Engineer: A cysteine lies on a strand at the heart of this site, with another just two positions along. The target is a DUF503 domain-containing protein from Thermotogota, possibly one domain of it.

Target sequence: MNKPVCCKYEVTLRVDGLFSLKSKRSLVGRLKTVLGTRWKVCVCESHRQDDLKYIGLTIAYLASTRNQAEDILHRLGVALEEESNGIIESSELSTC

Starting minibinder, 63 residues: MTEEERDYLDAGKQMLAVFMEDPEDPVARELRRNLAGNIKAFMEEHGLEEDEEMRELLRRAEQ

How do the two meet?

Analyst: Every structure and binding effect here is a model's prediction, presumably a reasonable guess, and none is measured. Those cysteines are the target's C42 and C44, on a largely nonpolar stretch of strands. The binder's second helix covers them with V27, E30, L31, N34 and L35. Its first helix lays Y8, A11, M15 and F19 over a patch that includes the target's A60 and L62. The binder's E30 and E45 also form salt bridges with the target's K32 and K40, respectively.

Engineer: What does E30I do in the second helix?

Analyst: Predicted binding is essentially unchanged. Isoleucine gives up the salt bridge to the target's K32 but still rests against C44, and the binder's Q14 leaves the target's C6. The charge pair seems dispensable when a compact nonpolar side chain takes over. The starting sequence remains the working design.

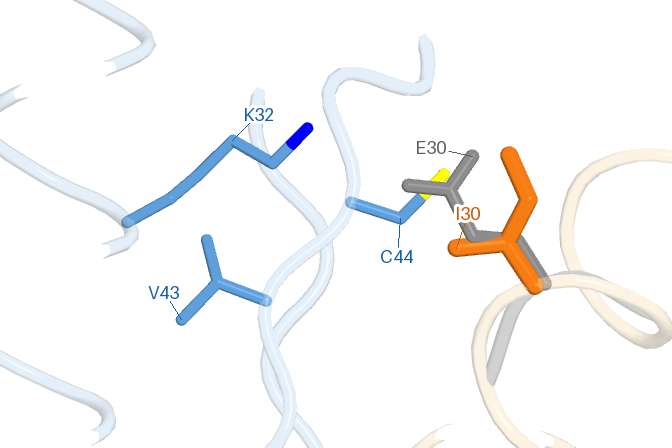
E30I beside the target's K32, V43 and C44, with the old side chain gray, the new one orange and target residues blue. Each close-up shows one of several predicted models, with close polar atoms joined by dashes; the description keeps to bonds found in a majority of the models.

Engineer: And N34W, a turn further along?

Analyst: That swap is predicted to weaken binding severely. Asparagine lies against the target's C42, whereas the tryptophan variant has no reliable placement. A large, rigid ring probably cannot fit so close to the strand.

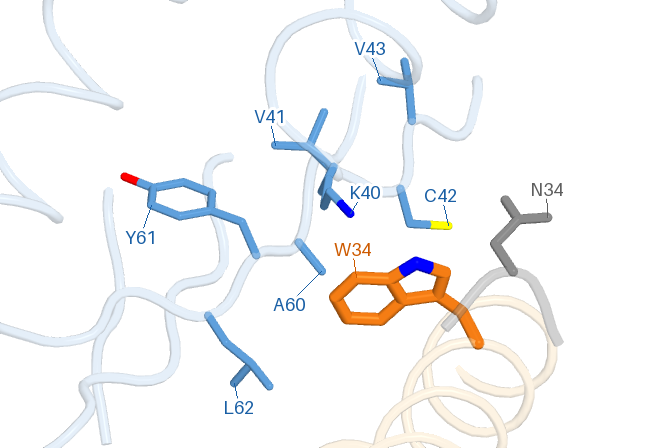
N34W with the target's K40, V41, C42, V43 and L62.

Engineer: How does tryptophan fare as E30W?

Analyst: The variant is expected to be a much weaker binder, and the model cannot settle on a complex. Isoleucine also lacks the bridge to the target's K32, so bulk beside C44 is the likelier cause.

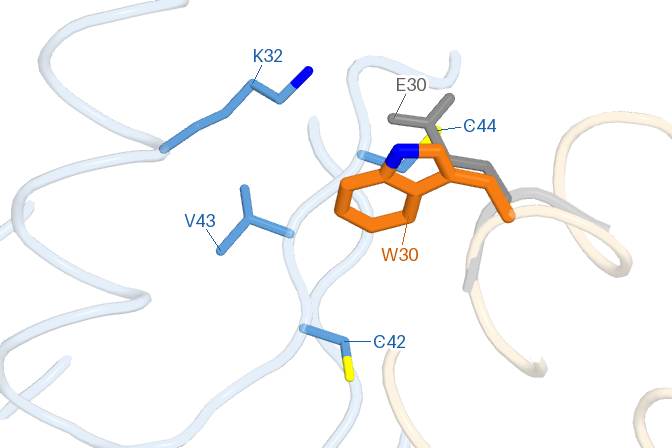
E30W near the target's K32, C42, V43 and C44.

Engineer: What about A11L, in the first helix?

Analyst: It is less likely to bind, by the model. Alanine touches the target's P4 and L62. Leucine may be an awkward shape for that spot, though its position is too uncertain to tell. Alanine stays in the working design.

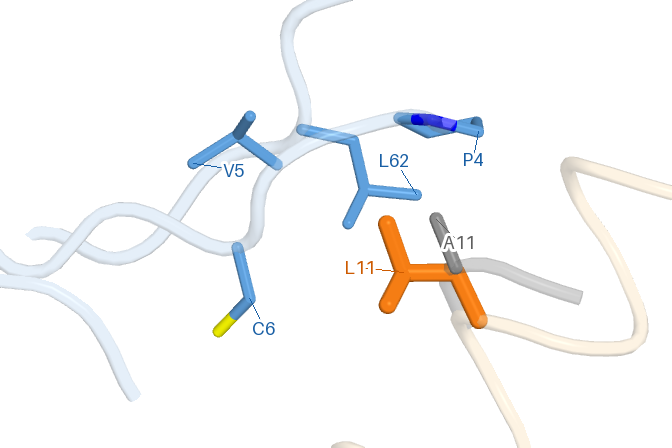
A11L with the target's P4, V5, C6 and L62.

Engineer: What happens with L31V?

Analyst: It is predicted to destabilize the complex greatly. From the second helix, leucine reaches the target's C42, V43, C44 and T58. Valine is just as nonpolar but shorter, and it yields no dependable arrangement. It may not span the distance to the strands.

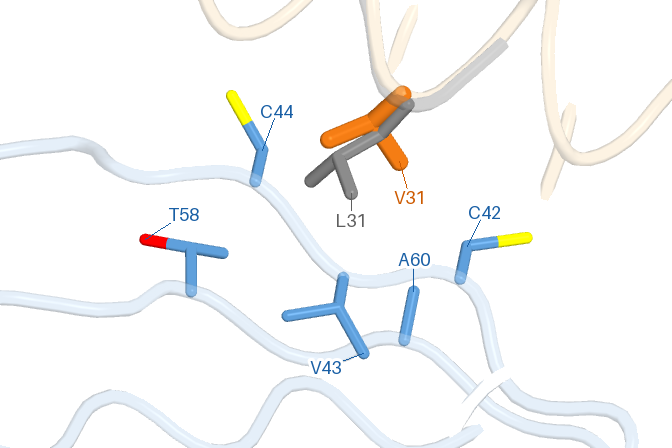
L31V facing the target's C42, V43, C44, T58 and A60.

Engineer: And a larger side chain there, L31W?

Analyst: By the model, it is far less likely to bind. No convincing complex emerges to replace leucine's fit against the target's cysteines. Tryptophan has ample reach, so I infer that it overfills the space.

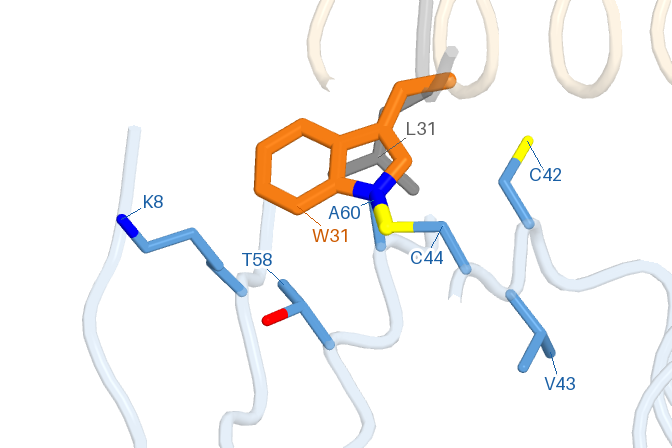
L31W among the target's C42, V43, C44, T58 and A60.

Engineer: What of L31T?

Analyst: This swap is also predicted to weaken binding sharply, and the docking becomes uncertain. Threonine is as short as valine and brings a hydroxyl to a mostly nonpolar patch. Together these variants suggest that leucine's particular shape matters, so the working design keeps it.

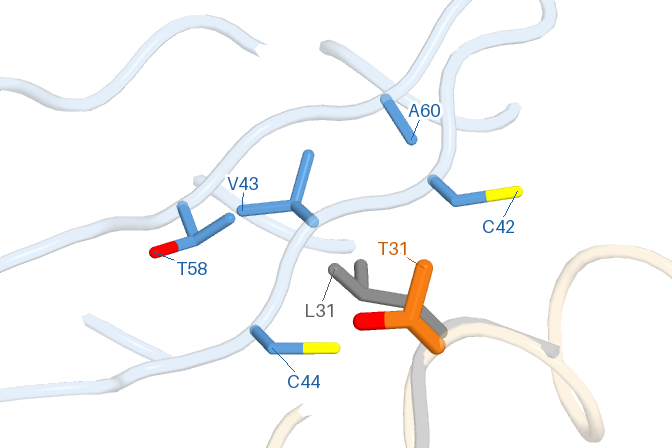
L31T opposite the target's C42, V43, C44, T58 and A60.

Engineer: Back at position 30, how does E30N do?

Analyst: It is expected to be a weaker binder, with no trustworthy placement. Asparagine cannot form glutamate's salt bridge to the target's K32, and it offers C44 less nonpolar surface than isoleucine does. It may supply neither of the things that serve here.

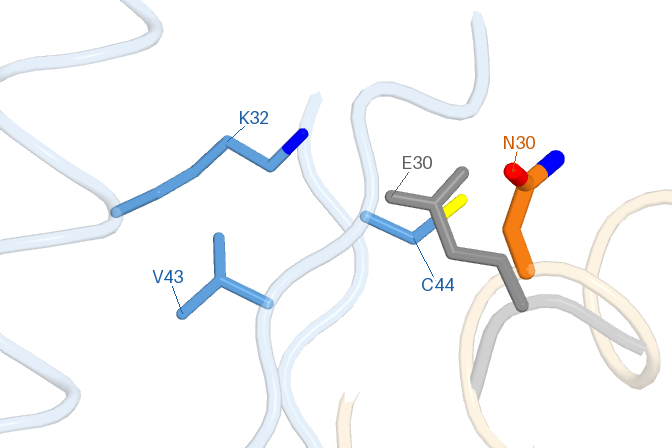
E30N alongside the target's K32, V43 and C44.

Engineer: What does V27F do, earlier in that helix?

Analyst: A large destabilization of the complex is predicted. Valine sits against the target's C44 and S46, and with phenylalanine the model finds no firm fit. The ring may hold the helix away from the strand. Valine stays.

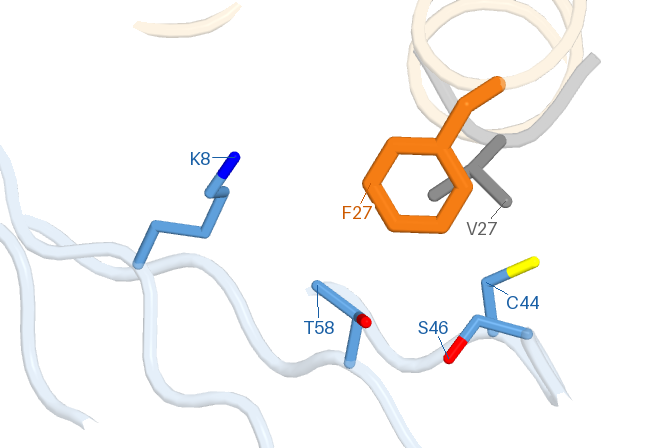
V27F with the target's K8, C44, S46 and T58.

Engineer: How about D10E, in the first helix?

Analyst: It is predicted to strengthen binding. Neither side chain makes a lasting contact with the target, and the binder's Q14 loses its touch on the target's C6, so the contacts don't account for the gain. Glutamate has the same charge but suits a helix better than aspartate, which might steady the binder. D10E enters the working design.

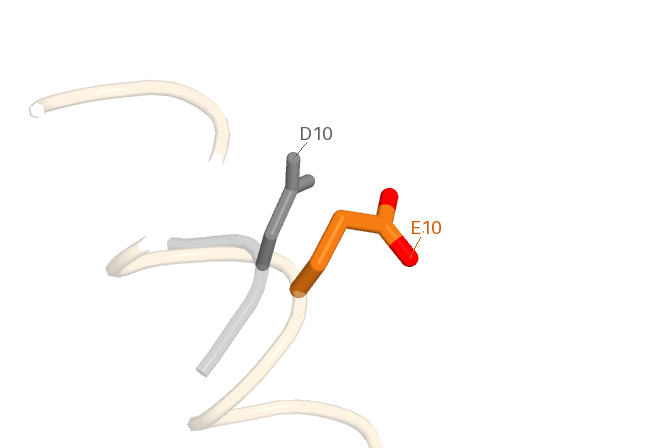
D10E, with no target residue close enough to be drawn.

Engineer: On that background, what does A11I do?

Analyst: The variant is expected to be a far weaker binder. Alanine now touches just the target's P4, and isoleucine leaves the binder without a credible position. Like leucine, this branched side chain may crowd the spot without finding useful packing, and branching beside the backbone is less comfortable in a helix.

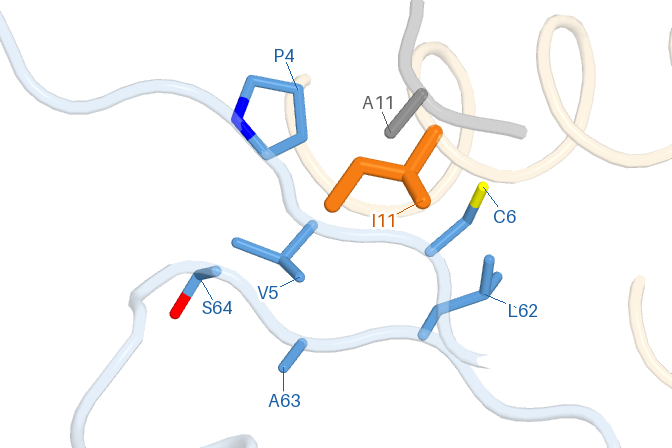
A11I near the target's P4, V5, C6 and L62.

Engineer: And its neighbor, with G12P?

Analyst: That makes the design much less likely to bind, by the model. Glycine only grazes the target's L62, yet the proline variant has no well-defined complex. Proline lacks the backbone NH needed for helical hydrogen bonding, so it probably distorts the first helix. Neither swap at 11 or 12 is kept.

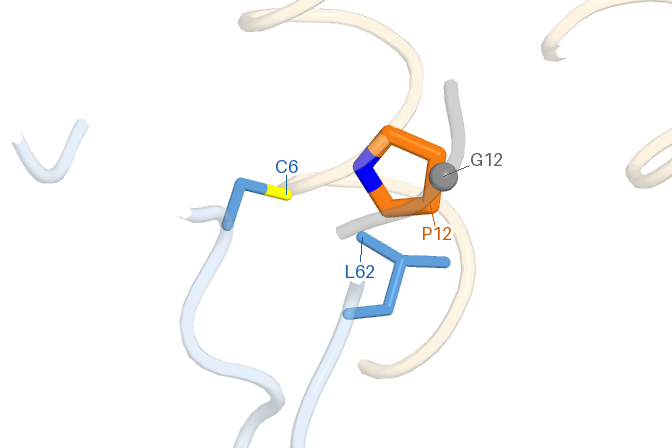
G12P beside the target's C6 and L62.

Engineer: What comes of N34I?

Analyst: Binding is predicted to weaken. Isoleucine still meets the target's C42, as asparagine does, while the binder's D7 parts from the target's P4. That says little about the cause. Both isoleucine and tryptophan remove a small polar amide, which may suit a position this near the strand's backbone. Asparagine stays.

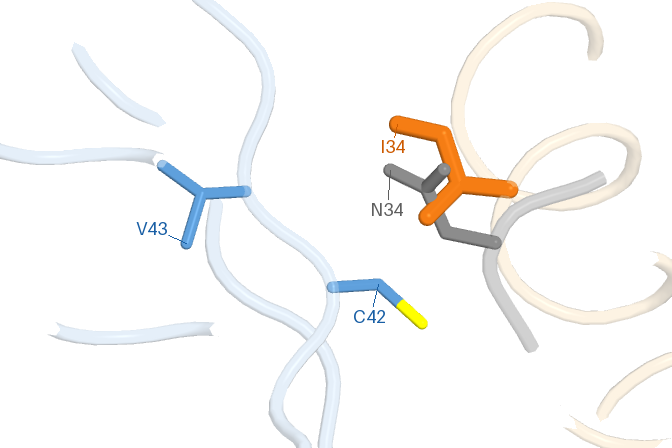
N34I against the target's C42 and V43.

Engineer: What about a charge in the second helix, L35R?

Analyst: The complex is predicted to be about as stable as before. Leucine contacts the target's C42 and L62. Arginine keeps C42 and hydrogen bonds to the backbone of G36 and V41.

The binder also shifts. Its Y8 leaves the target's L62 to lie against K40 and hydrogen bond to the G36 backbone, its Q14 picks up L62, and its D7 and A11 come off P4. Gains and losses appear to cancel, and the working design keeps leucine.

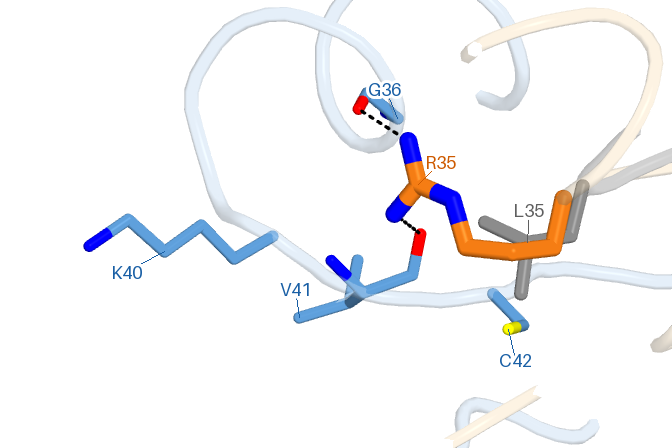
L35R with the target's G36, K40, V41 and C42, the old binder laid onto the new pose.

Engineer: How does A11W turn out?

Analyst: It is predicted to strengthen binding greatly. Where alanine touches the target's P4, tryptophan instead lies across K40, V41, C42 and L62, and the binder moves. Its Q14 gains the target's L62, V18 gains C6 and F19 gains C42. Meanwhile its D7, Y8 and M15 give up P4, L62 and C7, respectively.

The broad, flat ring seems to anchor the first helix on a patch that leucine and isoleucine cannot exploit. So their outcomes probably reflect shape and reach more than a limit on size. A11W joins D10E in the working design.

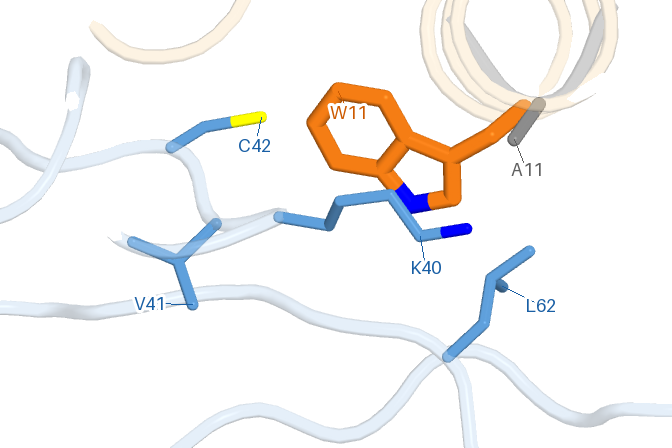
A11W with the target's K40, V41, C42 and L62, the old binder laid onto the new pose.

Engineer: Further along the first helix, what does E21Q do?

Analyst: It is about equally likely to bind, by the model. Neither glutamate nor glutamine engages the target consistently, so this charge seems to matter little. The swap is not carried forward.

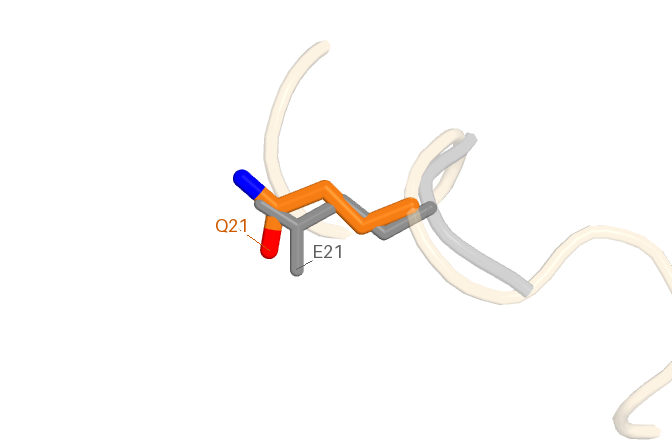
E21Q, with no target residue near enough to show.

Engineer: And M54I, in the third helix?

Analyst: This variant is expected to be a stronger binder. Position 54 has no sustained target contact with either side chain. Elsewhere, the binder's N38 trades its contact with the target's G36 for a hydrogen bond to the V41 backbone, and the binder's M15 leaves the target's C6. Isoleucine may adjust how the binder's helices sit together, though that link is a guess. The working design takes M54I.

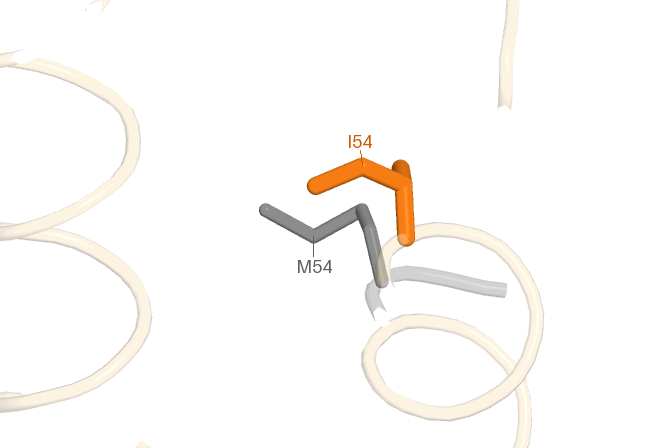
M54I, with no target residue within drawing range.

Engineer: What does L35Y do to that design?

Analyst: It is predicted to destabilize the complex substantially. Tyrosine touches the target's C42 just as leucine does. The binder even gains a salt bridge from D7 to the target's K40, along with contacts from L31 to A60 and from N38 to G36. These don't explain the loss. Arginine is tolerated here, albeit before A11W and M54I, so a rigid ring may fit less readily than a flexible chain. Leucine stays.

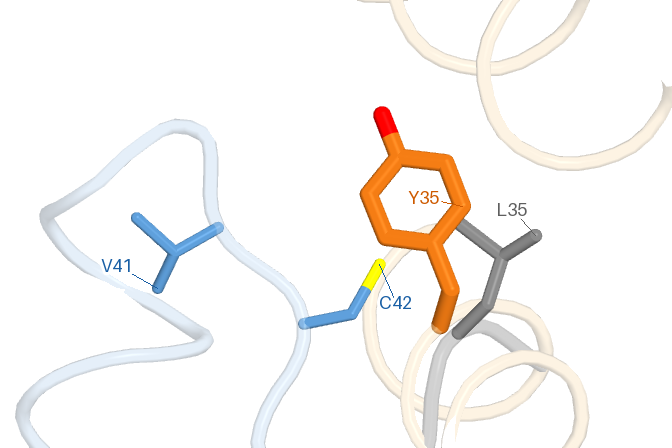
L35Y next to the target's V41 and C42.

Engineer: Which design comes out best overall?

Analyst: D10E+A11W+M54I. It is expected to be a much stronger binder than the starting design, and the model is confident of its interface.

Final sequence: MTEEERDYLEWGKQMLAVFMEDPEDPVARELRRNLAGNIKAFMEEHGLEEDEEIRELLRRAEQ

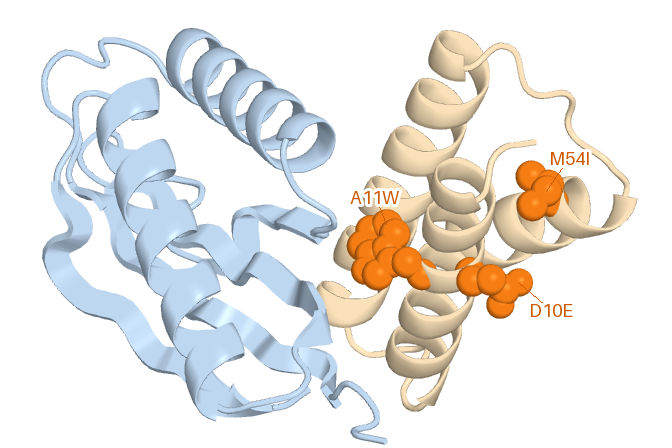
The whole final complex, with the target pale blue, the binder pale orange and the side chains changed by D10E+A11W+M54I as orange spheres.

Engineer: So what does this target want from a binder?

Analyst: The predictions favor well-fitted nonpolar side chains around the target's C42. From the first helix, that means tryptophan at 11, spanning the target's K40, V41, C42 and L62, with M15 and F19 covering A60 and V18 meeting C6 and C96. From the second, it means leucine at 31 against C42, V43, C44 and T58, flanked by a compact valine at 27 and leucine at 35.

They also favor small polar side chains along the target's backbone: in the final design, the binder's N34 and N38 hydrogen bond to V43 and V41, respectively. Position 30 accepts glutamate or isoleucine, so its salt bridge looks optional. Away from the target, glutamate at 10 and isoleucine at 54 help, perhaps by supporting the binder's fold.

The predictions argue against the aromatic swaps at 27, 30, 31, 34 and 35, and against valine or threonine at 31. They likewise disfavor leucine or isoleucine at 11, proline at 12, asparagine at 30 and isoleucine at 34. Of the positions given a large ring, only 11 is predicted to benefit.